# Mutating a nanobody against a DUF952-domain protein

The target is a DUF952-domain-containing protein from Dothideomycetes.

Target sequence: MPPTPPPTHLYKILPTAPPSPLPPTLPLSDLDKSDGFIHLSTASQVPGTAARFFADSAELWLLKIRLDAVHGGVDGGEVKWEAVEIEGEVVEFPHLFGGEGLGVGNVEEVVRVERGMGWGGLRVE

Starting nanobody, numbered sequentially rather than by an antibody scheme: QVQLQESGGGLVQPGGSLRLSCAASGFTLSDYNISWVRQAPGEGREWVSYIKPKGGIKYYADSVKGRFTIARDNVKNTLYLLMDSLKSDDTAVYYCARDDGGPPRSIVNSENAVWGQGTQVTVSS

A model of the two together, with the target as the first chain:
Amino acid sequence: MPPTPPPTHLYKILPTAPPSPLPPTLPLSDLDKSDGFIHLSTASQVPGTAARFFADSAELWLLKIRLDAVHGGVDGGEVKWEAVEIEGEVVEFPHLFGGEGLGVGNVEEVVRVERGMGWGGLRVE
Amino acid sequence: QVQLQESGGGLVQPGGSLRLSCAASGFTLSDYNISWVRQAPGEGREWVSYIKPKGGIKYYADSVKGRFTIARDNVKNTLYLLMDSLKSDDTAVYYCARDDGGPPRSIVNSENAVWGQGTQVTVSS
């Protein structure tokens, strides 16, 4: 079930710096290819996702994306809030299906963040 | 030699519960994405849930989230679908399926998946 109200922004977490300048379409990660959708996170989900899935990365790059730029836009993309059970906990994650992916046309900002003492302490707006 | 065999279906009243089993032979269940798929009379196949290898991250379709639980017993090499709060719309033949590398939701269209024979679930007042 999506948050109420829905967030204005979502984030894609990258373990390596994206190309600068951003291309029209960024390549899909292996995980996104394998799962058939682009994994996104809310601001509040980023620290936990980084800690769980990117623990070995000393730094990450966050693609800050307006929800309305990827959901229901002209490219046919759709964000679905899907139930994922991880270690016995069910969390609703935003997943981007279809469309033309992420790139210069829909990424508002690229934010480099550092692990520091642990991803759990990271603050994301 | 690779086989999946479902069991545990039956007739149940609305609001009832059932546990389906899917016994795997000829391969190690925890090495693959394994899905539950259902097909109601006269309908196409509908993806219900899947469990990822090893770490066991689990995904659920919107139609069943909060009511169904997928589980895996690695000792018995058996997959389960625990179904609670059953509705008439849940009436279908339920299949388990092993994919061979594509996105798990694409299993409904896969030519290379391994399928069981199915088990009938009927929810009727």

All structures and effects on binding described here come from computational prediction, not from experiments.

## Pro103→Val

The starting nanobody is the first template, the design on which mutations are made. Its Pro103, in CDR3, rests against target Gly36. With valine, predicted affinity decreases sharply. The variant cannot be placed reliably on the target, perhaps because the loop needs proline's rigidity here.

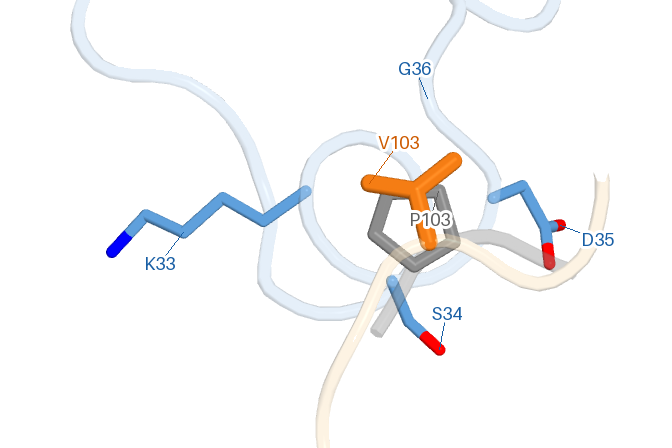
Pro103→Val near target Lys33 to Gly36, with the old side chain gray, the new one orange and target residues blue. Each close-up shows one of several predicted models, with close polar atoms joined by dashes; the description keeps to bonds found in a majority of the models.

## Ile57→His

Ile57, in the binder's CDR2, lies against target Phe53 and Ile86. The histidine variant is predicted to bind much worse. No dependable binding arrangement emerges, and a polar ring probably suits these greasy neighbors poorly.

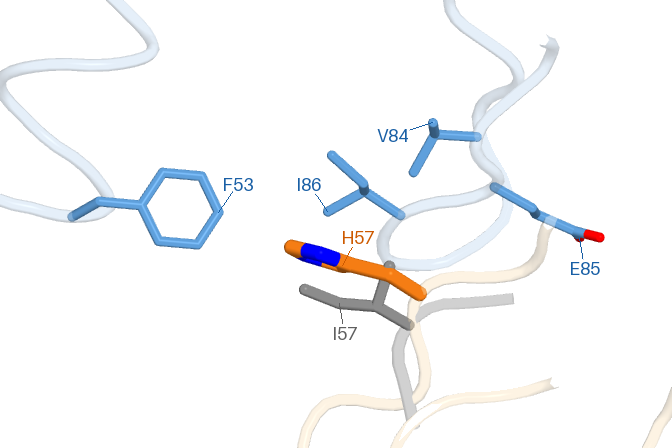
Ile57→His beside target Phe53, Val84 and Ile86.

## Tyr59→Ile

The binder's Tyr59, also in CDR2, touches target Phe37, Val84 and His95. Isoleucine leaves predicted affinity about the same, and the template keeps tyrosine. Ile59 retains only the Val84 contact, which suggests that a smaller hydrophobic group can do much of the ring's job.

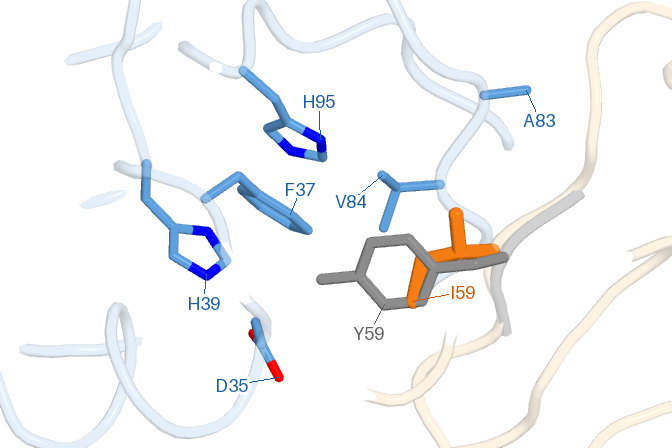
Tyr59→Ile among target Phe37, Val84 and His95.

## Ile57→Phe

Phenylalanine replaces the binder isoleucine that meets target Phe53 and Ile86. Predicted affinity decreases greatly, and the model finds no convincing complex. Hydrophobicity alone seems insufficient: like histidine, phenylalanine may be too bulky here.

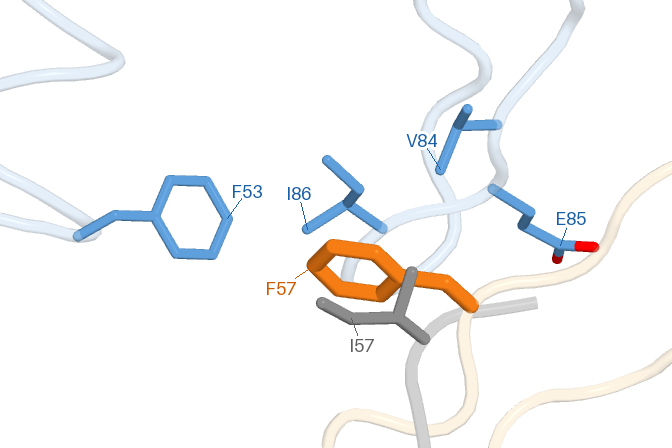
Ile57→Phe beside target Phe53 and Ile86.

## Ile107→Val

Ile107, in the binder's CDR3, has no consistent contact with the target. Shortened to valine, it gives a variant that is predicted to bind better and becomes the template. Val107 makes no consistent contact either, so the contacts do not explain the gain.

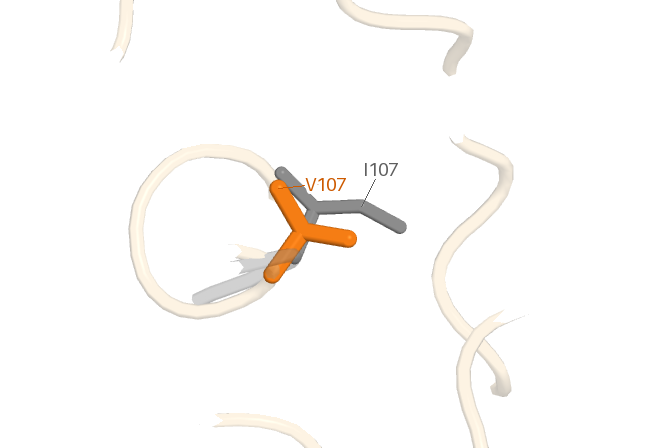
Ile107→Val, with no target residue near enough to draw.

## Tyr59→Ser

Serine removes the binder ring that touches target Phe37, Val84 and His95. This variant is predicted to bind far worse. Its position on the target is uncertain, probably because serine lacks the nonpolar surface that tyrosine and isoleucine both offer.

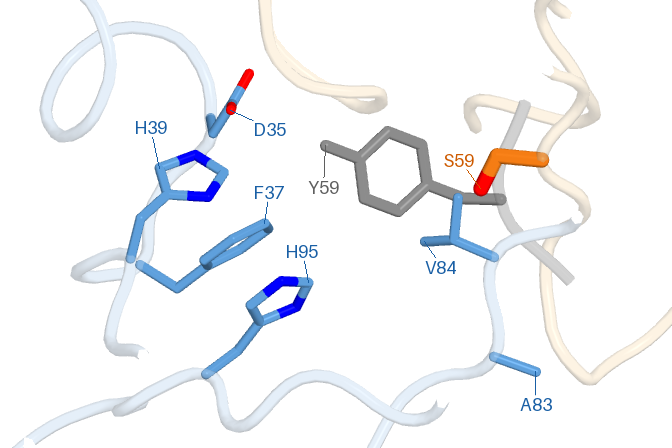
Tyr59→Ser among target Phe37, Val84 and His95.

## Ile57→Phe alongside Val107

Binder Ile57, the neighbor of target Phe53 and Ile86, now becomes phenylalanine in the template carrying Val107. Predicted affinity again decreases steeply, with no reliable complex. The CDR3 mutation apparently does nothing to accommodate a large ring in CDR2.

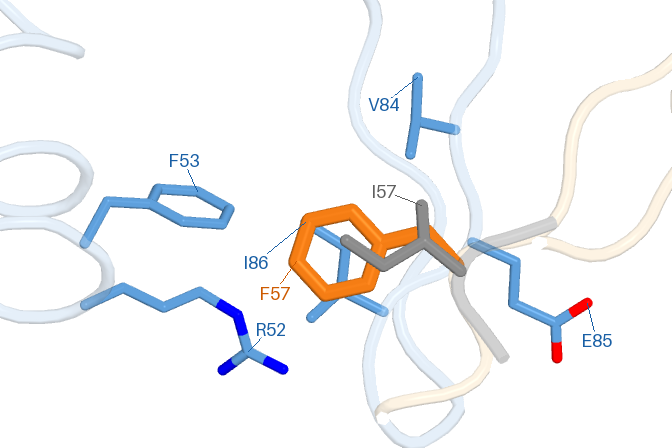
Ile57→Phe near target Arg52, Phe53 and Ile86.

## Pro104→Val

Pro104, in the binder's CDR3, sits against target Asp35. With valine, predicted affinity increases, and the mutation joins Val107 in the template.

Val104 keeps the Asp35 contact and forms a backbone-to-backbone hydrogen bond with target Ser34. Proline has no amide hydrogen and restricts the backbone, so replacing it may be what permits this bond. Elsewhere, binder Tyr50 gains a hydrogen bond to target Asp35, binder Tyr59 reaches target His39, and binder Asp62 hydrogen-bonds to the backbone of target Met1. Binder Pro103 eases away from target Gly36.

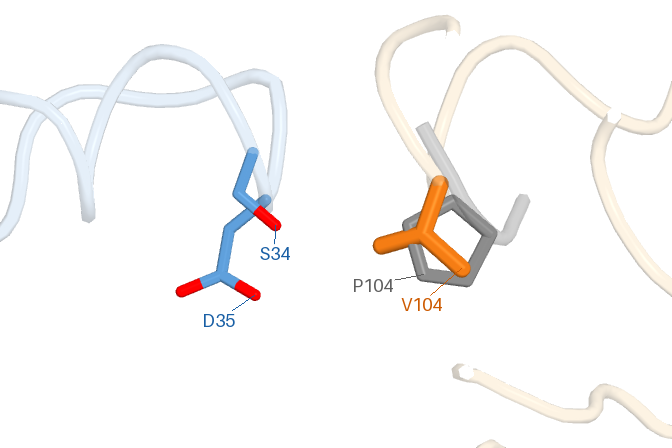
Pro104→Val beside target Ser34 and Asp35.

## Arg105→Ile

The binder's Arg105, in CDR3, forms a salt bridge with target Glu82, despite the like charge of target Lys80 nearby. It also touches target Asp35, Phe37 and Phe97, and shares a backbone hydrogen bond with Asp35. Isoleucine brings a large decrease in predicted affinity.

Ile105 keeps the backbone bond and both aromatic contacts, and lies against target Gly36. The missing salt bridge is the likeliest cost, one that nonpolar packing does not seem to repay.

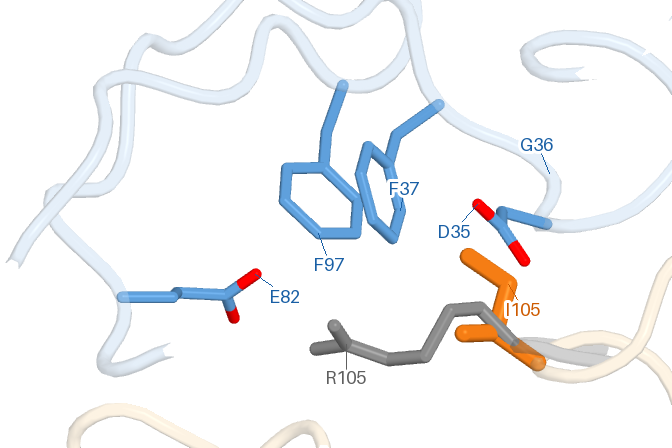
Arg105→Ile among target Asp35, Phe37, Glu82 and Phe97.

## Val104→His

Binder Val104 touches target Asp35 and bonds to the backbone of target Ser34. With histidine, the nanobody is predicted to bind much worse.

His104 keeps both interactions and even adds packing and another hydrogen bond with Ser34. However, binder Tyr59 loses target His39, and binder Asp62 loses target Met1. The larger polar ring may shift how the nanobody sits, so extra local contacts need not mean a better interface.

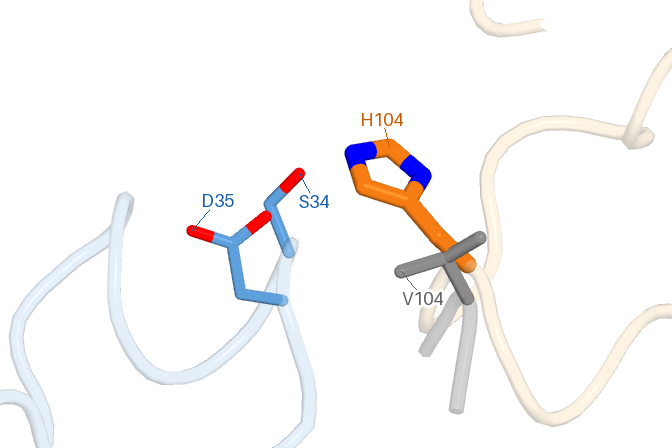
Val104→His beside target Ser34 and Asp35.

## Pro103→Ile

In this template, binder Pro103 only grazes target residues Lys33 to Gly36. Predicted affinity decreases when it becomes isoleucine. Ile103 settles against Gly36, but binder Tyr60 loses its packing with target Ala83, and binder Asp62 its bond to target Met1. Together with the valine variant, this suggests that proline matters here for loop shape more than for contact.

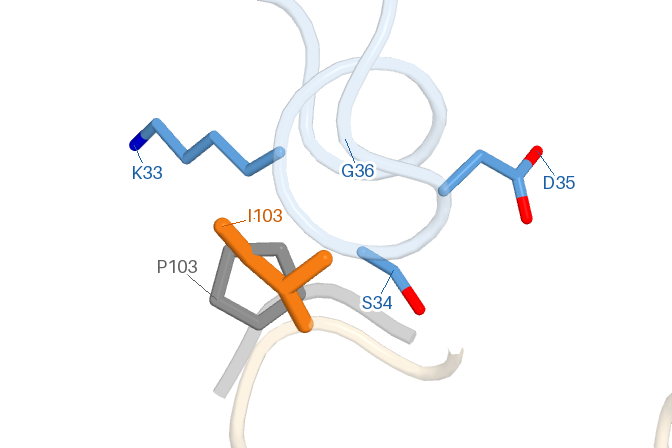
Pro103→Ile near target Lys33 to Gly36.

## Tyr59→Arg

Binder Tyr59 now contacts target Phe37, His39, Val84 and His95. The arginine variant is predicted to bind far worse, and no trustworthy placement is found. Burying a charge in this largely nonpolar patch is probably costly.

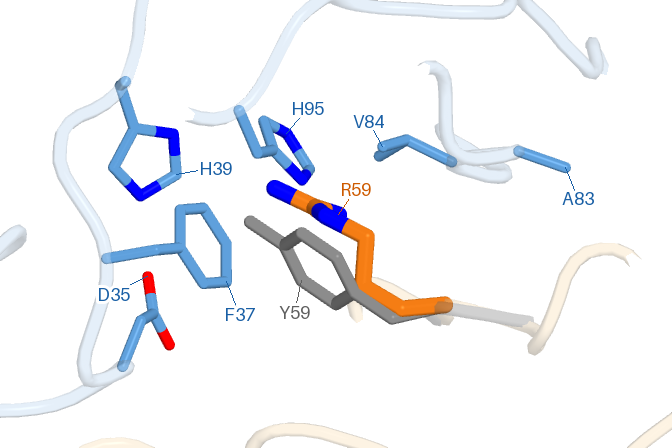
Tyr59→Arg, overlaid on the template's pose, among target Phe37, His39, Val84 and His95.

## Lys58→Tyr

Lys58, in the binder's CDR2, holds target Glu85 through a backbone hydrogen bond, packing and a salt bridge. Tyrosine decreases predicted affinity markedly.

The backbone bond and packing survive, and binder Gly56 gains a backbone bond with target Glu87. The salt bridge disappears, as do packing with target His39 and Ala83 and the bond to target Met1. Loss of the positive charge is a plausible main cause.

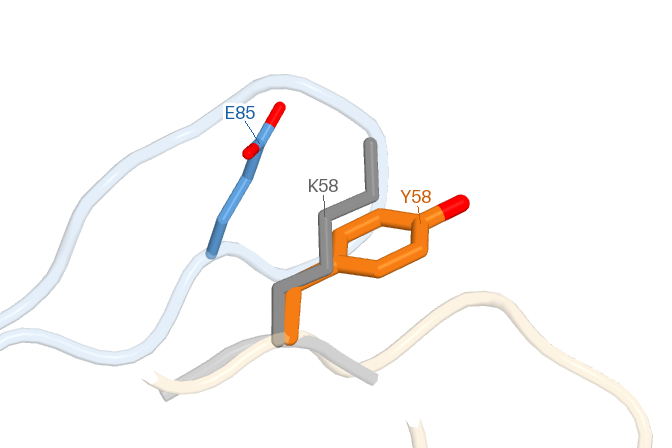
Lys58→Tyr beside target Glu85.

## Lys52→Arg

The binder's Lys52, in CDR2, makes a salt bridge with target Asp35. With arginine, the variant is predicted to bind worse. The bridge persists, and only the bond from binder Asp62 to target Met1 is lost. The contacts offer little explanation, though arginine's broader tip may fit less comfortably.

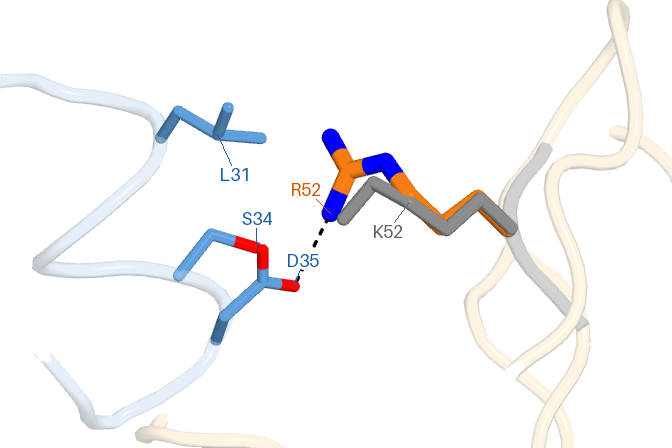
Lys52→Arg near target Leu31, Ser34 and Asp35.

## Lys58→Arg

Arginine replaces the binder lysine paired with target Glu85. Predicted affinity is essentially unchanged, and lysine stays in the template. Arg58 preserves the backbone bond, packing and salt bridge, supporting the idea that charge is what tyrosine lacks here.

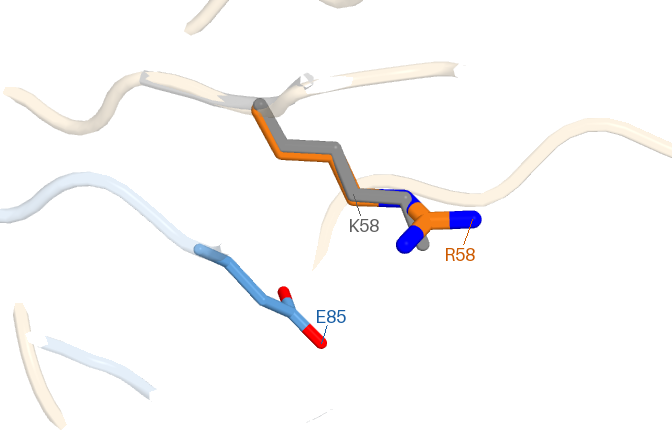
Lys58→Arg beside target Glu85.

## Gly56→Asp

Gly56, in the binder's CDR2, just brushes target Glu85. Predicted affinity decreases with aspartate. Asp56 makes only glancing contact with target Glu85, Ile86 and Glu87, while binder Arg105 loses its backbone bond to target Asp35. Repulsion from the two glutamates, or the loss of glycine's flexibility, could be responsible.

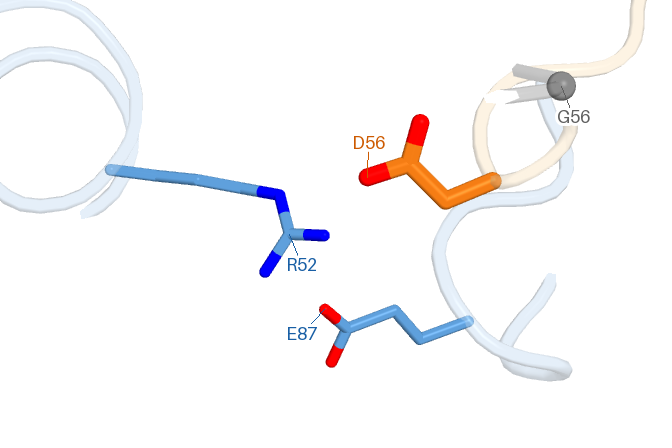
Gly56→Asp near target Arg52 and Glu87.

## Ile57→Pro

Binder Ile57 still lies against target Phe53 and Ile86. The proline variant is predicted to bind better and becomes the template.

Pro57 rests on target Val84 instead, and binder Lys52 gains a hydrogen bond to target Ser34. Binder Asp62 loses its bond to target Met1 but also leaves the like charge of target Glu92, against which binder Lys65 no longer packs. Compact proline may fit where histidine and phenylalanine cannot, and may steady the backbone beside the target's strand.

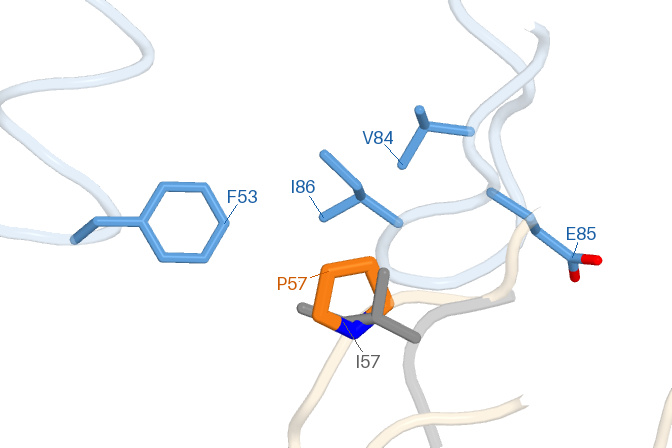
Ile57→Pro beside target Phe53, Val84 and Ile86.

## Tyr59→Gln

Glutamine replaces the binder tyrosine that meets target Phe37, His39, Val84 and His95. Predicted affinity decreases sharply, and the model cannot settle on a complex. Glutamine is uncharged and longer than serine, so polarity looks like the problem it shares with serine and arginine.

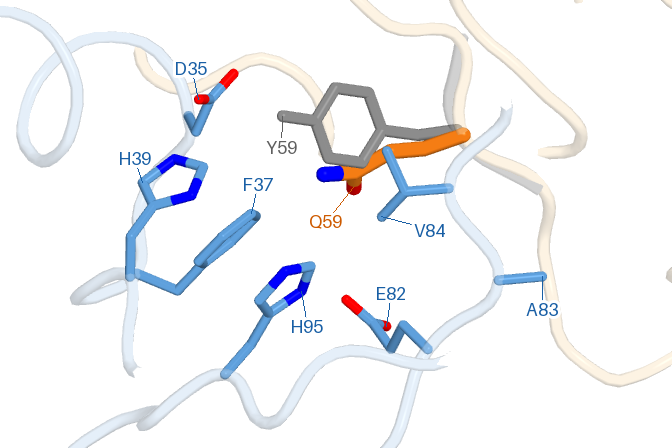
Tyr59→Gln, overlaid on the template's pose, among target Phe37, His39, Val84 and His95.

## The resulting design

The best design carries Ile57→Pro, Pro104→Val and Ile107→Val. It is predicted to bind far better than the starting nanobody, and its interface is modelled with confidence.

Final sequence: QVQLQESGGGLVQPGGSLRLSCAASGFTLSDYNISWVRQAPGEGREWVSYIKPKGGPKYYADSVKGRFTIARDNVKNTLYLLMDSLKSDDTAVYYCARDDGGPVRSVVNSENAVWGQGTQVTVSS

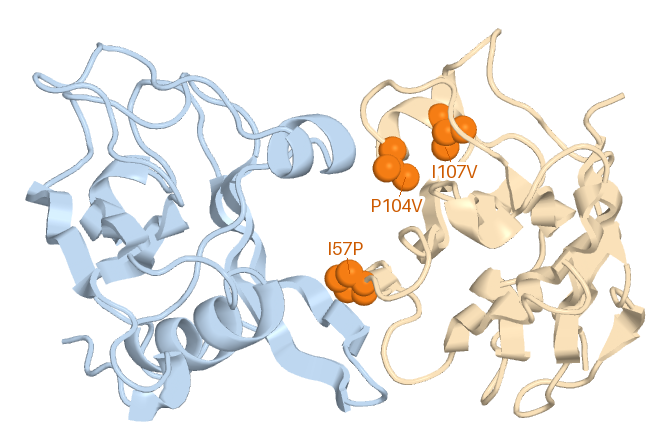
The whole final complex, with the target pale blue, the binder pale orange and the side chains of Pro57, Val104 and Val107 as orange spheres.

## What this target wants from a binder

The predictions favor backbone pairing with two stretches of the target. Binder Lys58 and Tyr60 bond to the target strand at Glu85 and Ala83, while binder Val104 bonds to target Ser34.

They also favor positive side chains facing the target's acids: binder Lys52 at Asp35, Lys58 at Glu85, Lys65 at Glu92 and Arg105 at Glu82. Position 58 accepts arginine, position 52 prefers lysine, and position 65 is untested. The target patch around Phe37 and Val84 calls for a sizeable hydrophobic surface at binder position 59, from tyrosine or isoleucine.

Elsewhere in the binder, compact residues do best: proline at 57 and 103, valine at 104 and 107, and glycine at 56. The predictions argue against aromatic rings at 57, histidine at 104, branched replacements at 103, an acid at 56, strongly polar side chains at 59, and removing the charge at 58 or 105.